The target is a DinB-like domain-containing protein.

Target sequence: MDTFVNDKFYETRDQLFEEITLLSDAQFNRKPDKDKWSIAQVCHHLVLLDERVITVISSGLKKLDSTQNERKEIHTILLDRTKKFIAPEMIEPSIEPFEVEQMLNMLNESRKELMRFLSTIEDESILAKKSVMHPALGELSLDQWIELIYLHEQRHISQIKEIKLLCEIEK

Starting minibinder: QRFFEGWSEEDQEKFMSNFFKQFLEDNGMTPEEFRERYAKDPDFRDRYMREAYQWFMEFYPFLFADQ

Predicted structure:
Amino acid sequence: MDTFVNDKFYETRDQLFEEITLLSDAQFNRKPDKDKWSIAQVCHHLVLLDERVITVISSGLKKLDSTQNERKEIHTILLDRTKKFIAPEMIEPSIEPFEVEQMLNMLNESRKELMRFLSTIEDESILAKKSVMHPALGELSLDQWIELIYLHEQRHISQIKEIKLLCEIEK
Amino acid sequence: QRFFEGWSEEDQEKFMSNFFKQFLEDNGMTPEEFRERYAKDPDFRDRYMREAYQWFMEFYPFLFADQ
């Protein structure tokens, strides 16, 4: 995997852990509102994304090369938190509480499997030639699906910082 | 479908438009063939909507869920 991309994965994950590692379990599971996610739920969502994106990229690697070459402006879209999609109740993260240490282990394990999967891609030049349809962004090349992983995590780091303010968490 | 509760009309249209393109590709179908079959075959309409829901459930995590 490209050294720049690998640095982004590690830098972003370090920023996530900086926000959550010192929280008490009570702070970690506190919801700012009955209709909003706790920090624990945001982190569990990130675990599920790491697991699901392997399937998406795997399926894209099996496709014929895409005829569309347009790169999408995903950086701007993902970092703009003024546009939000409401989750249906049936897709929401687990309502059971998580210990911080438990979630750190889950995050590490899902990311380890993702990085292992990405390392199996021998010819990285095909990543720009193959695509999978994204429901909001349209046809998205696999190299941009990979960028989406850390950009989406950055978006959720901003959400976690917002939860801390709403819940009056100083750390 | 009711899974769009709370979504803007624009976002619903974008989602369904992207699903439509994916559906046509997966089924090797032109828009004209789709239109003819959708008009004539209620089982096809039901299948289409079920697959839209399944696609929503599969790809929802990537829709920047932010609650």
């Amino acid at each position: 995997m490209d050294t720049f991309v690998n640095d982004k994965f590690y830098e972003t994950r370090d920023q996530l852990f900086e926000e959550i590692t010192l929280l008490s379990d009570a702070q970690f599971n506190r919801k700012p509102d009955k209709d909003k996610w706790s920090i624990a739920q945001v982190c569990h969502h990130l675990v599920l994304l790491d697991e699901r994106v392997i399937t998406v990229i795997s399926s894209g690697l099996k496709k014929l090369d895409s005829t569309q070459n347009e790169r999408k402006e995903i950086h701007t879209i993902l970092l703009d938190r003024t546009k939000k999609f409401i989750a249906p109740e049936m897709i929401e993260p687990s309502i059971e509480p998580f210990e911080v240490e438990q979630m750190l282990n889950m995050l590490n394990e899902s990311r380890k499997e993702l990085m292992r999967f990405l390392s199996t891609i021998e010819d990285e030049s095909i990543l720009a030639k193959k695509s999978v349809m994204h429901p909001a962004l349209g046809e998205l090349s696999l190299d941009q699906w990979i960028e989406l992983i850390y950009l989406h995590e950055q978006r959720h780091i901003s959400q976690i910082k917002e939860i801390k303010l709403l819940c009056e968490i100083e750390k | 479908q009711r899974f769009f509760e709370g979504w803007s009309e624009e976002d619903q249209e974008k989602f369904m438009s992207n699903f439509f393109k994916q559906f046509l590709e997966d089924n090797g179908m032109t828009p004209e063939e789709f239109r003819e079959r959708y008009a004539k075959d209620p089982d096809f309409r039901d299948r289409y909507m079920r697959e839209a829901y399944q696609w929503f459930m599969e790809f929802y995590p990537f829709l920047f869920a932010d609650q």

Every structure and outcome here is a prediction, and none comes from measurement.

## Candidate 1: Q22R

Q22, in the binder's first helix, rests against target M133. With arginine in its place, computed binding is essentially unchanged, so the starting sequence remains the working design. R22 also lies against M133, which suggests that the methylene groups of either side chain can supply this contact.

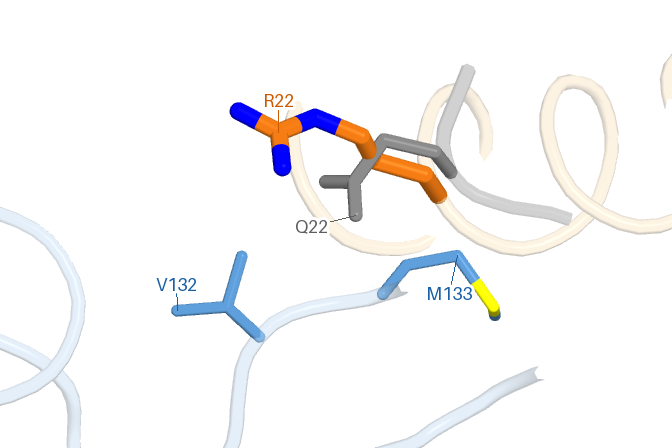
Q22R beside target V132 and M133, with the old side chain in gray, the new one in orange and target residues in blue. The close-ups each come from a single predicted structure, whose polar contacts are dashed; the text goes by what most predictions agree on, which may be fewer bonds.

## Candidate 2: F62H/F64Y/Q67V

Binder F62, in helix 3, sits among target L49, R52, V53, V56, H134 and W145. In the binder's tail, F64 touches a patch including target I77, L78 and F85, while Q67 pairs its backbone with target W37. Computed binding goes down sharply, and the changes are dropped. No reliable complex emerges. Placing a polar histidine in a largely hydrophobic pocket is a plausible cause, although the three effects cannot be separated.

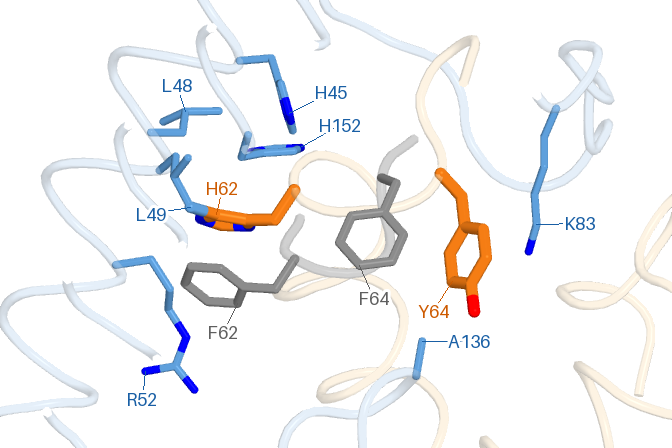
F62H and F64Y, with target residues including L49, R52 and A136.

## Candidate 3: N18A

Binder N18, in helix 1, lies against target M133 and P135 and hydrogen-bonds to the backbone of H134 and P135. The alanine variant is expected to be a weaker binder and is set aside. Its placement on the target is uncertain. A methyl group cannot replace the amide's hydrogen bonds, which probably help to position the helix.

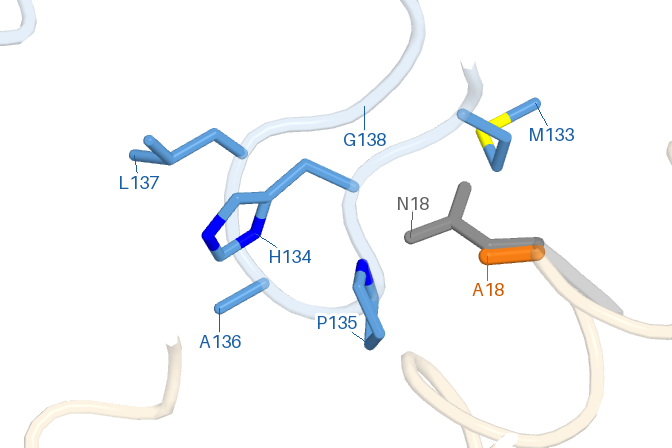
N18A beside the target stretch from M133 to G138.

## Candidate 4: D11E/N18I/D66E

Binder D11 touches target F85, N18 bonds to the target backbone, and D66 forms a salt bridge with target R81 and a hydrogen bond with Q159. This candidate is expected to be a much weaker binder, so the working design stands. There is no trustworthy pose to inspect. Isoleucine, like alanine, removes the amide at position 18, though the two lengthened acids may also contribute.

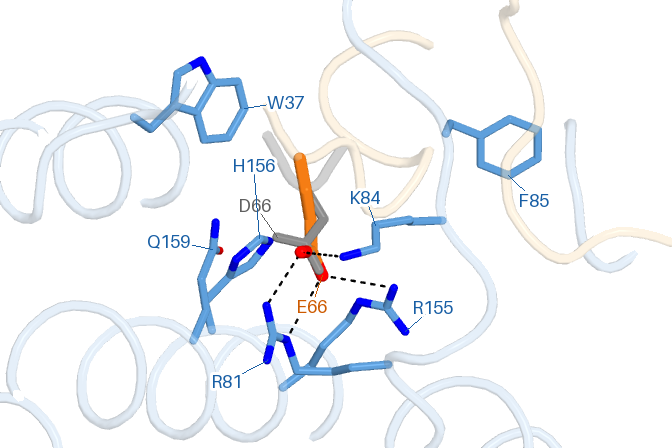
D66E near target R81, K84, R155 and Q159.

## Candidate 5: F64H

The ring of binder F64 contacts target I77, L78, F85, H134, A136, L137 and R155. Histidine leaves computed binding about level and is not adopted. H64 keeps L78, F85, L137 and R155 as neighbors, and its backbone hydrogen-bonds to R155. The new polar contact may offset the reduced packing.

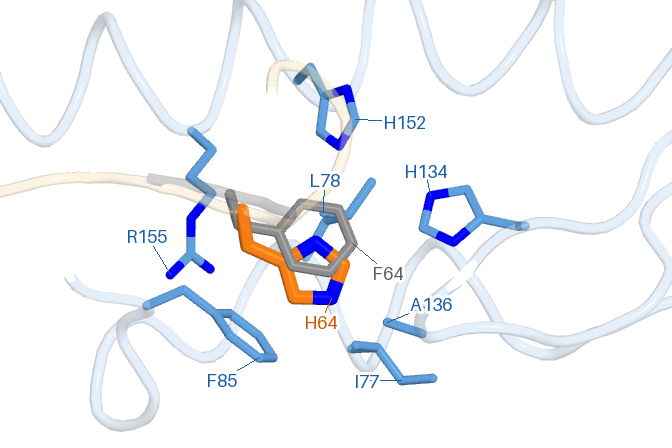
F64H among target residues including L78, F85 and R155.

## Candidate 6: K14I

In helix 1, binder K14 leans on target A136. Computed binding goes up with isoleucine, and K14I enters the working design. I14 touches the same alanine, so no new partner explains the gain. A branched hydrocarbon may simply suit this small nonpolar surface better than a flexible, charged lysine.

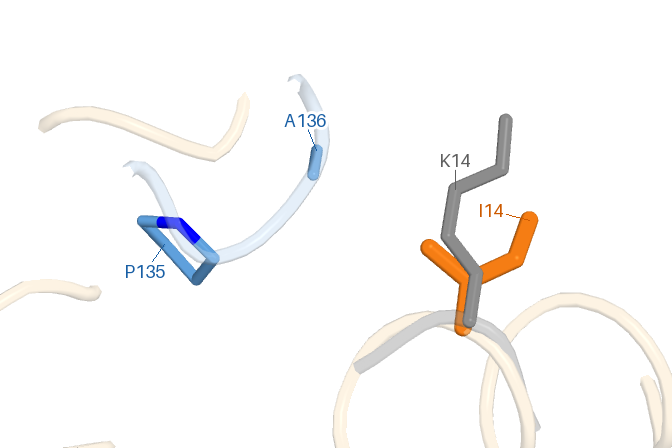
K14I next to target P135 and A136.

## Candidate 7: Q67H

The binder's C-terminal Q67 touches target W37 and A87 and shares a backbone hydrogen bond with W37. The change makes no appreciable difference to computed binding, and glutamine stays. H67 lies against target K36 and W37 without that bond, suggesting that the chain end can settle in more than one way.

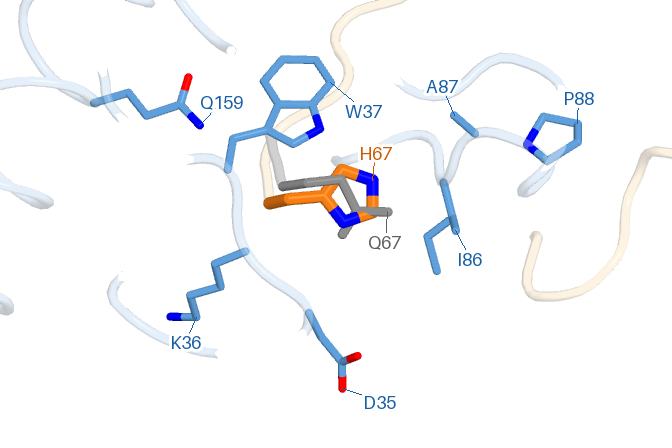
Q67H with target residues including K36, W37 and A87.

## Candidate 8: Y60F

In the working design, Y60 of helix 3 rests on target A87 and P88. Computed binding holds steady when its hydroxyl is removed, and tyrosine is retained. F60 additionally reaches target F85, I86 and I91, while binder F62 loses touch with target H134. The hydroxyl seems dispensable, and a wider set of contacts need not be a better one.

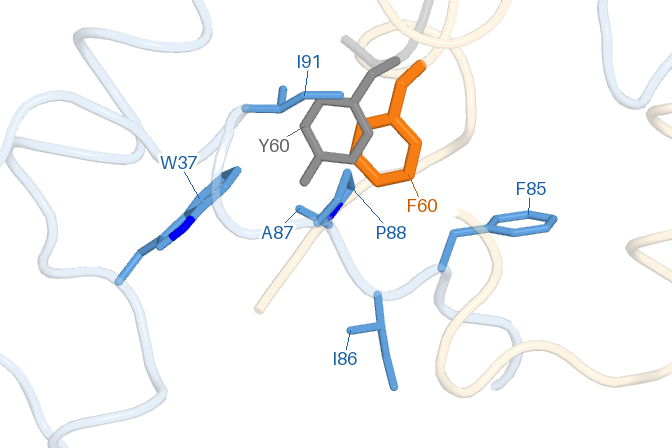
Y60F beside target F85, I86, A87, P88 and I91.

## Candidate 9: F64Y/D66E

Binder F64 occupies the patch around target I77, L78 and F85, and D66 now pairs with target R81 and R155. The double variant is expected to be a stronger binder and becomes the working design.

Y64 keeps much of the old packing, though not with target H134 or L137. E66 retains both arginine partners and adds a salt bridge to target K84 and a backbone hydrogen bond with F85. Glutamate's longer reach may suit this basic cluster, but neither change is tested alone. Both appeared earlier in rejected combinations, which shows how little a group's result says about each member.

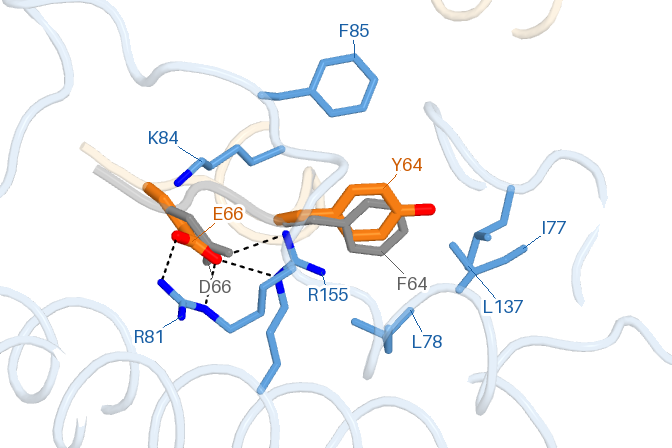
F64Y and D66E with target L78, R81, K84, F85 and R155.

## Candidate 10: F59M/A65F/E66D

Binder F59, in helix 3, contacts target V56, P135 and W145. In the tail, A65 only grazes the target, while E66 pairs with target R81, K84 and R155. Computed binding goes up, and all three changes are carried forward.

M59 keeps those same neighbors, and F65 just brushes target H156 and Q159. D66 holds the arginines but gives up the K84 bridge, while binder E25 gains one with target K63. Flexible methionine may fit its hydrophobic site more comfortably, but the contacts do not clearly explain the gain. Glutamate at position 66 is evidently not essential.

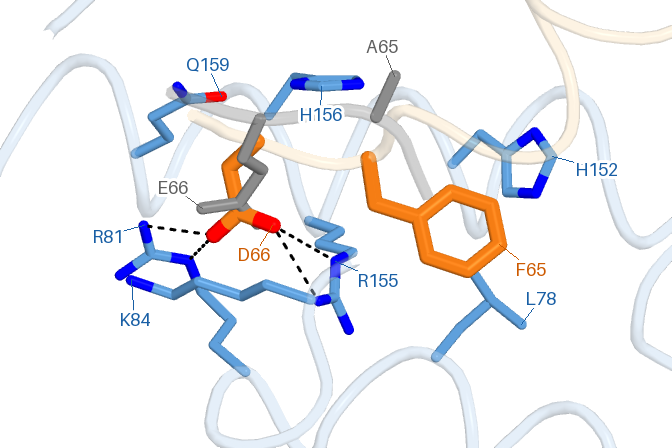
E66D and A65F near target R81, K84, R155, H156 and Q159.

## Candidate 11: F15I

Binder F15 extends from helix 1 onto target P135. With isoleucine here, computed binding goes down steeply, and F15 is kept. I15 scarcely reaches the proline. Binder W7 also loses a hydrogen bond to the backbone of target I86, and binder E25 its bridge to target K63. Aromatic rings stack well on proline, and a shorter, beta-branched side chain probably cannot seat the helix in the same way.

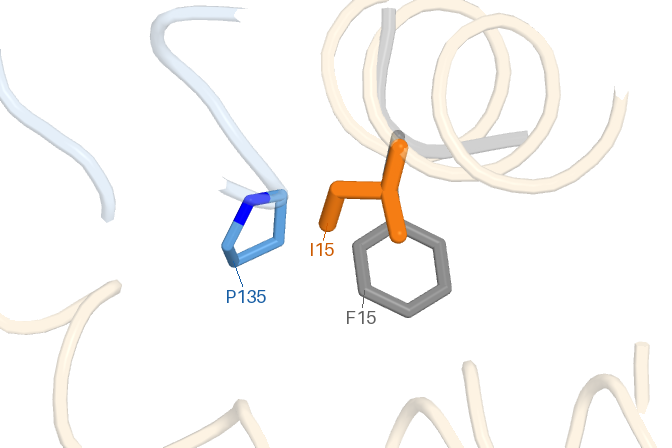
F15I beside target P135.

## Candidate 12: W7M

W7, in the binder's opening loop, covers target F85 and I86 and hydrogen-bonds to the I86 backbone. The methionine variant is expected to be a weaker binder and is not taken up. M7 touches target F85 and P88 but makes no such bond. The loss likely reflects tryptophan's ability to offer both a broad surface and an NH donor.

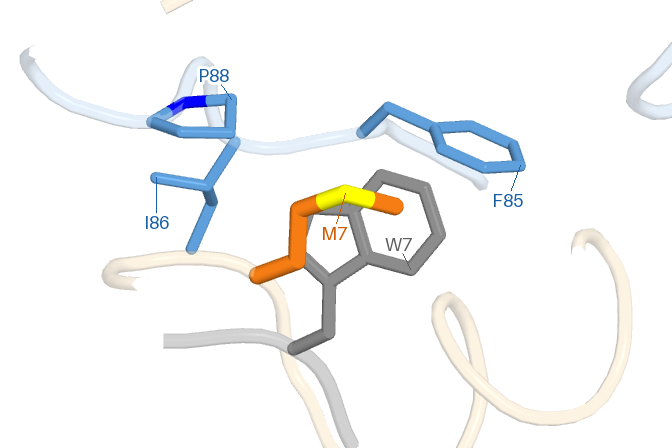
W7M with target F85, I86 and P88.

## Candidate 13: F15L

Leucine now replaces the binder ring that lies on target P135. Computed binding goes down, leaving the working design as it is. L15 reaches target F85 and P135, but in helix 3, binder F56 parts from target P88 and I91, and binder M59 from target W145. Leucine costs less than isoleucine, yet both results suggest that hydrophobicity alone is insufficient and that the ring's size and shape matter.

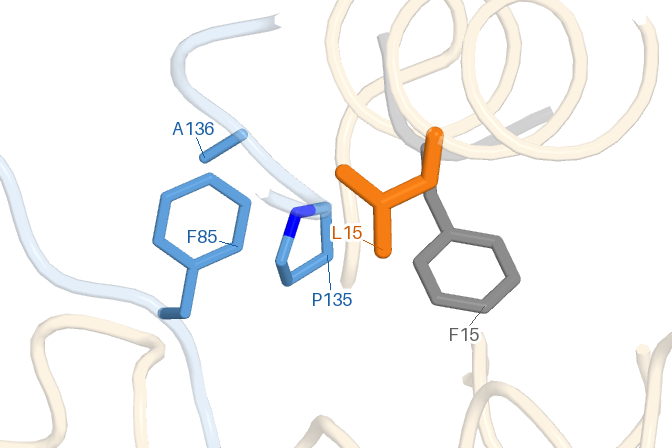
F15L near target F85, P135 and A136.

## Candidate 14: D11N/F19A/Q67H

Binder D11 forms a salt bridge with target K83 and touches F85. Binder F19 has no lasting target contact, and Q67 lies against target W37, I86 and A87. The result is expected to be a much weaker binder and is discarded.

N11 trades the salt bridge for a hydrogen bond to the backbone of target K84, H67 bonds to target D35, W37 and Q159, and A19 remains without a steady partner. Since Q67H was neutral in an earlier background, suspicion falls on the lost charge or on lost support from F19 within the binder's own fold.

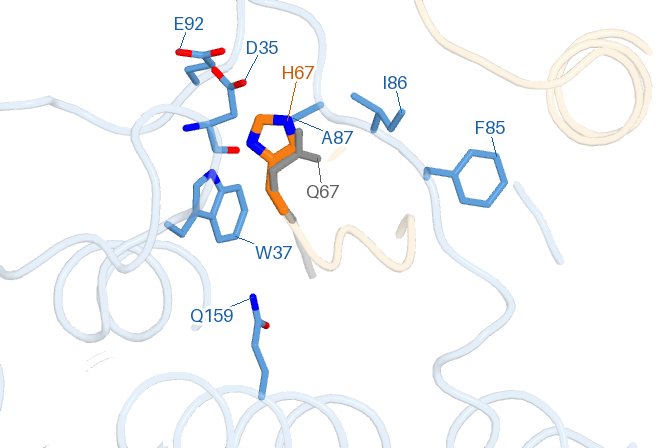
Q67H with target D35, W37, I86 and Q159.

## Candidate 15: R2H/N18Q/K21V

Binder R2 skims target P88, N18 bonds to the backbone of target H134 and P135, and K21 rests on target M133. Together the changes send computed binding far down, and none is kept. H2 remains peripheral and V21 still meets M133. Q18 preserves the packing but loses the hydrogen bonds, perhaps because its amide sits one methylene too far out. That reading agrees with the other changes at position 18, although this one is not isolated.

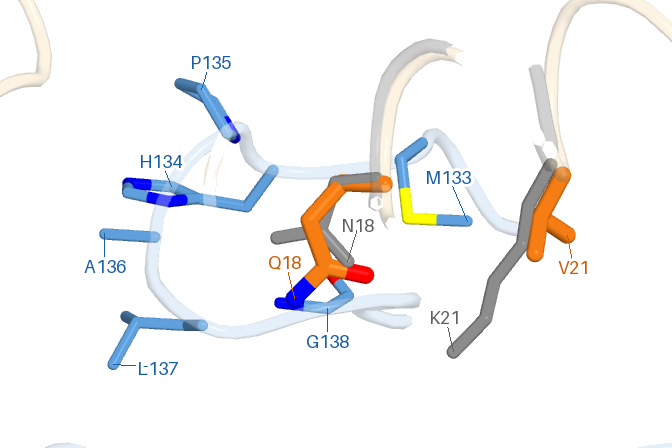
N18Q and K21V along target residues M133 to G138.

## Candidate 16: F3D/D11R/D66V

Binder F3 touches target M90, while the acids D11 and D66 pair with target K83 and with R81 and R155, respectively. Computed binding goes down by a wide margin, and the candidate is rejected. D3 finds no stable contact, and R11 and V66 both lie against target F85 without salt bridges. Removing two acids from a basic surface probably hurts, as may the loss of the ring on M90.

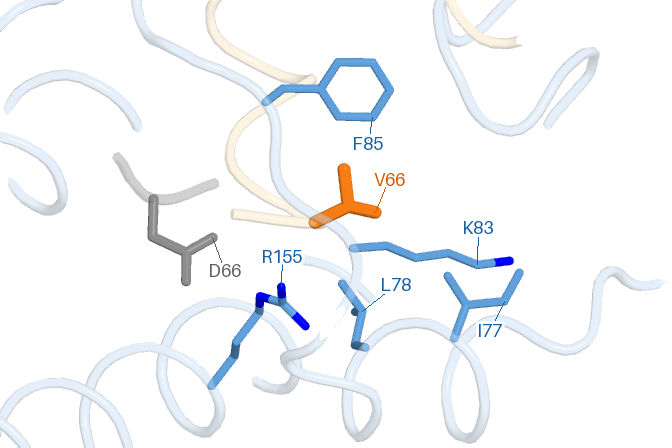
D66V, with the old binder laid onto the new pose, near target K83, F85 and R155.

## Candidate 17: F3D/F62L/L63Q

Binder F3 rests on target M90, F62 fills the pocket lined by target L49, V53, V56 and W145, and L63 contacts target F85 and P135. This combination is expected to be a far weaker binder and is not adopted. Its pose is too uncertain to assign contacts. Each change shrinks a hydrophobic side chain or makes it polar, so lost packing is a likely cause, with each share unknown.

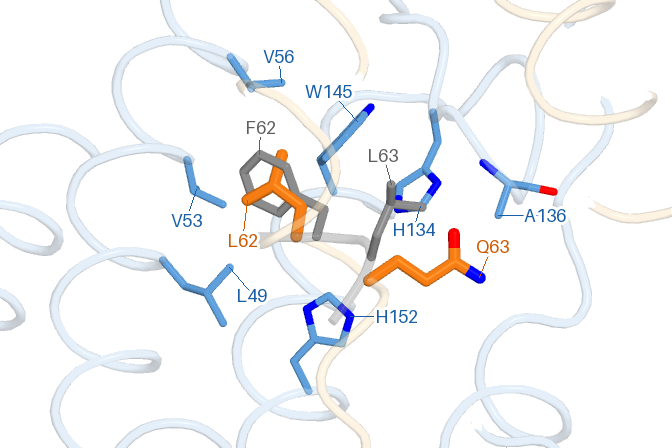
F62L and L63Q with target L49, V53, V56, H134 and W145.

## The resulting design

The best design is candidate 10, which differs from the start by K14I/F59M/F64Y/A65F, with position 66 back at aspartate. It is expected to be a much stronger binder than the starting sequence, and its interface is predicted with confidence.

Final sequence: QRFFEGWSEEDQEIFMSNFFKQFLEDNGMTPEEFRERYAKDPDFRDRYMREAYQWFMEMYPFLYFDQ

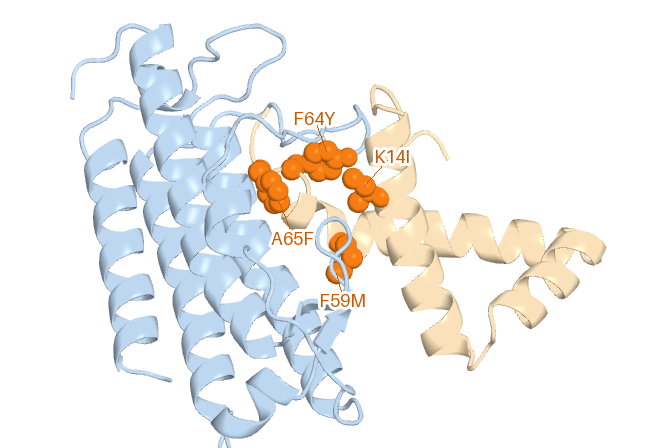
The whole final complex, with the target in pale blue, the binder in pale orange and the side chains of K14I/F59M/F64Y/A65F as orange spheres.

## What this target wants

Around target M133 to A136, the predictions favor a precise fit from the binder's first helix: asparagine at 18 to bond with the backbone, phenylalanine at 15 against the proline, and nonpolar isoleucine at 14. They also favor tryptophan at binder position 7, on target F85 and I86. Single changes support all four preferences.

The other preferences rest mainly on combined changes and are less certain. The hydrophobic surface around target V56, P135 and W145 is well served by binder M59 and F62, with L63 alongside. The basic target residues R81, K83 and R155 favor acids at binder positions 11 and 66, and either aspartate or glutamate can serve at 66. Binder position 64 accepts several aromatic rings and 65 has room for phenylalanine, while 22, 60 and 67 tolerate the single changes tried.

The predictions argue against replacing binder N18, exchanging the rings at 7 or 15 for nonaromatic side chains, and, more tentatively, removing the acids or giving up hydrophobic bulk at 3, 19, 62 and 63.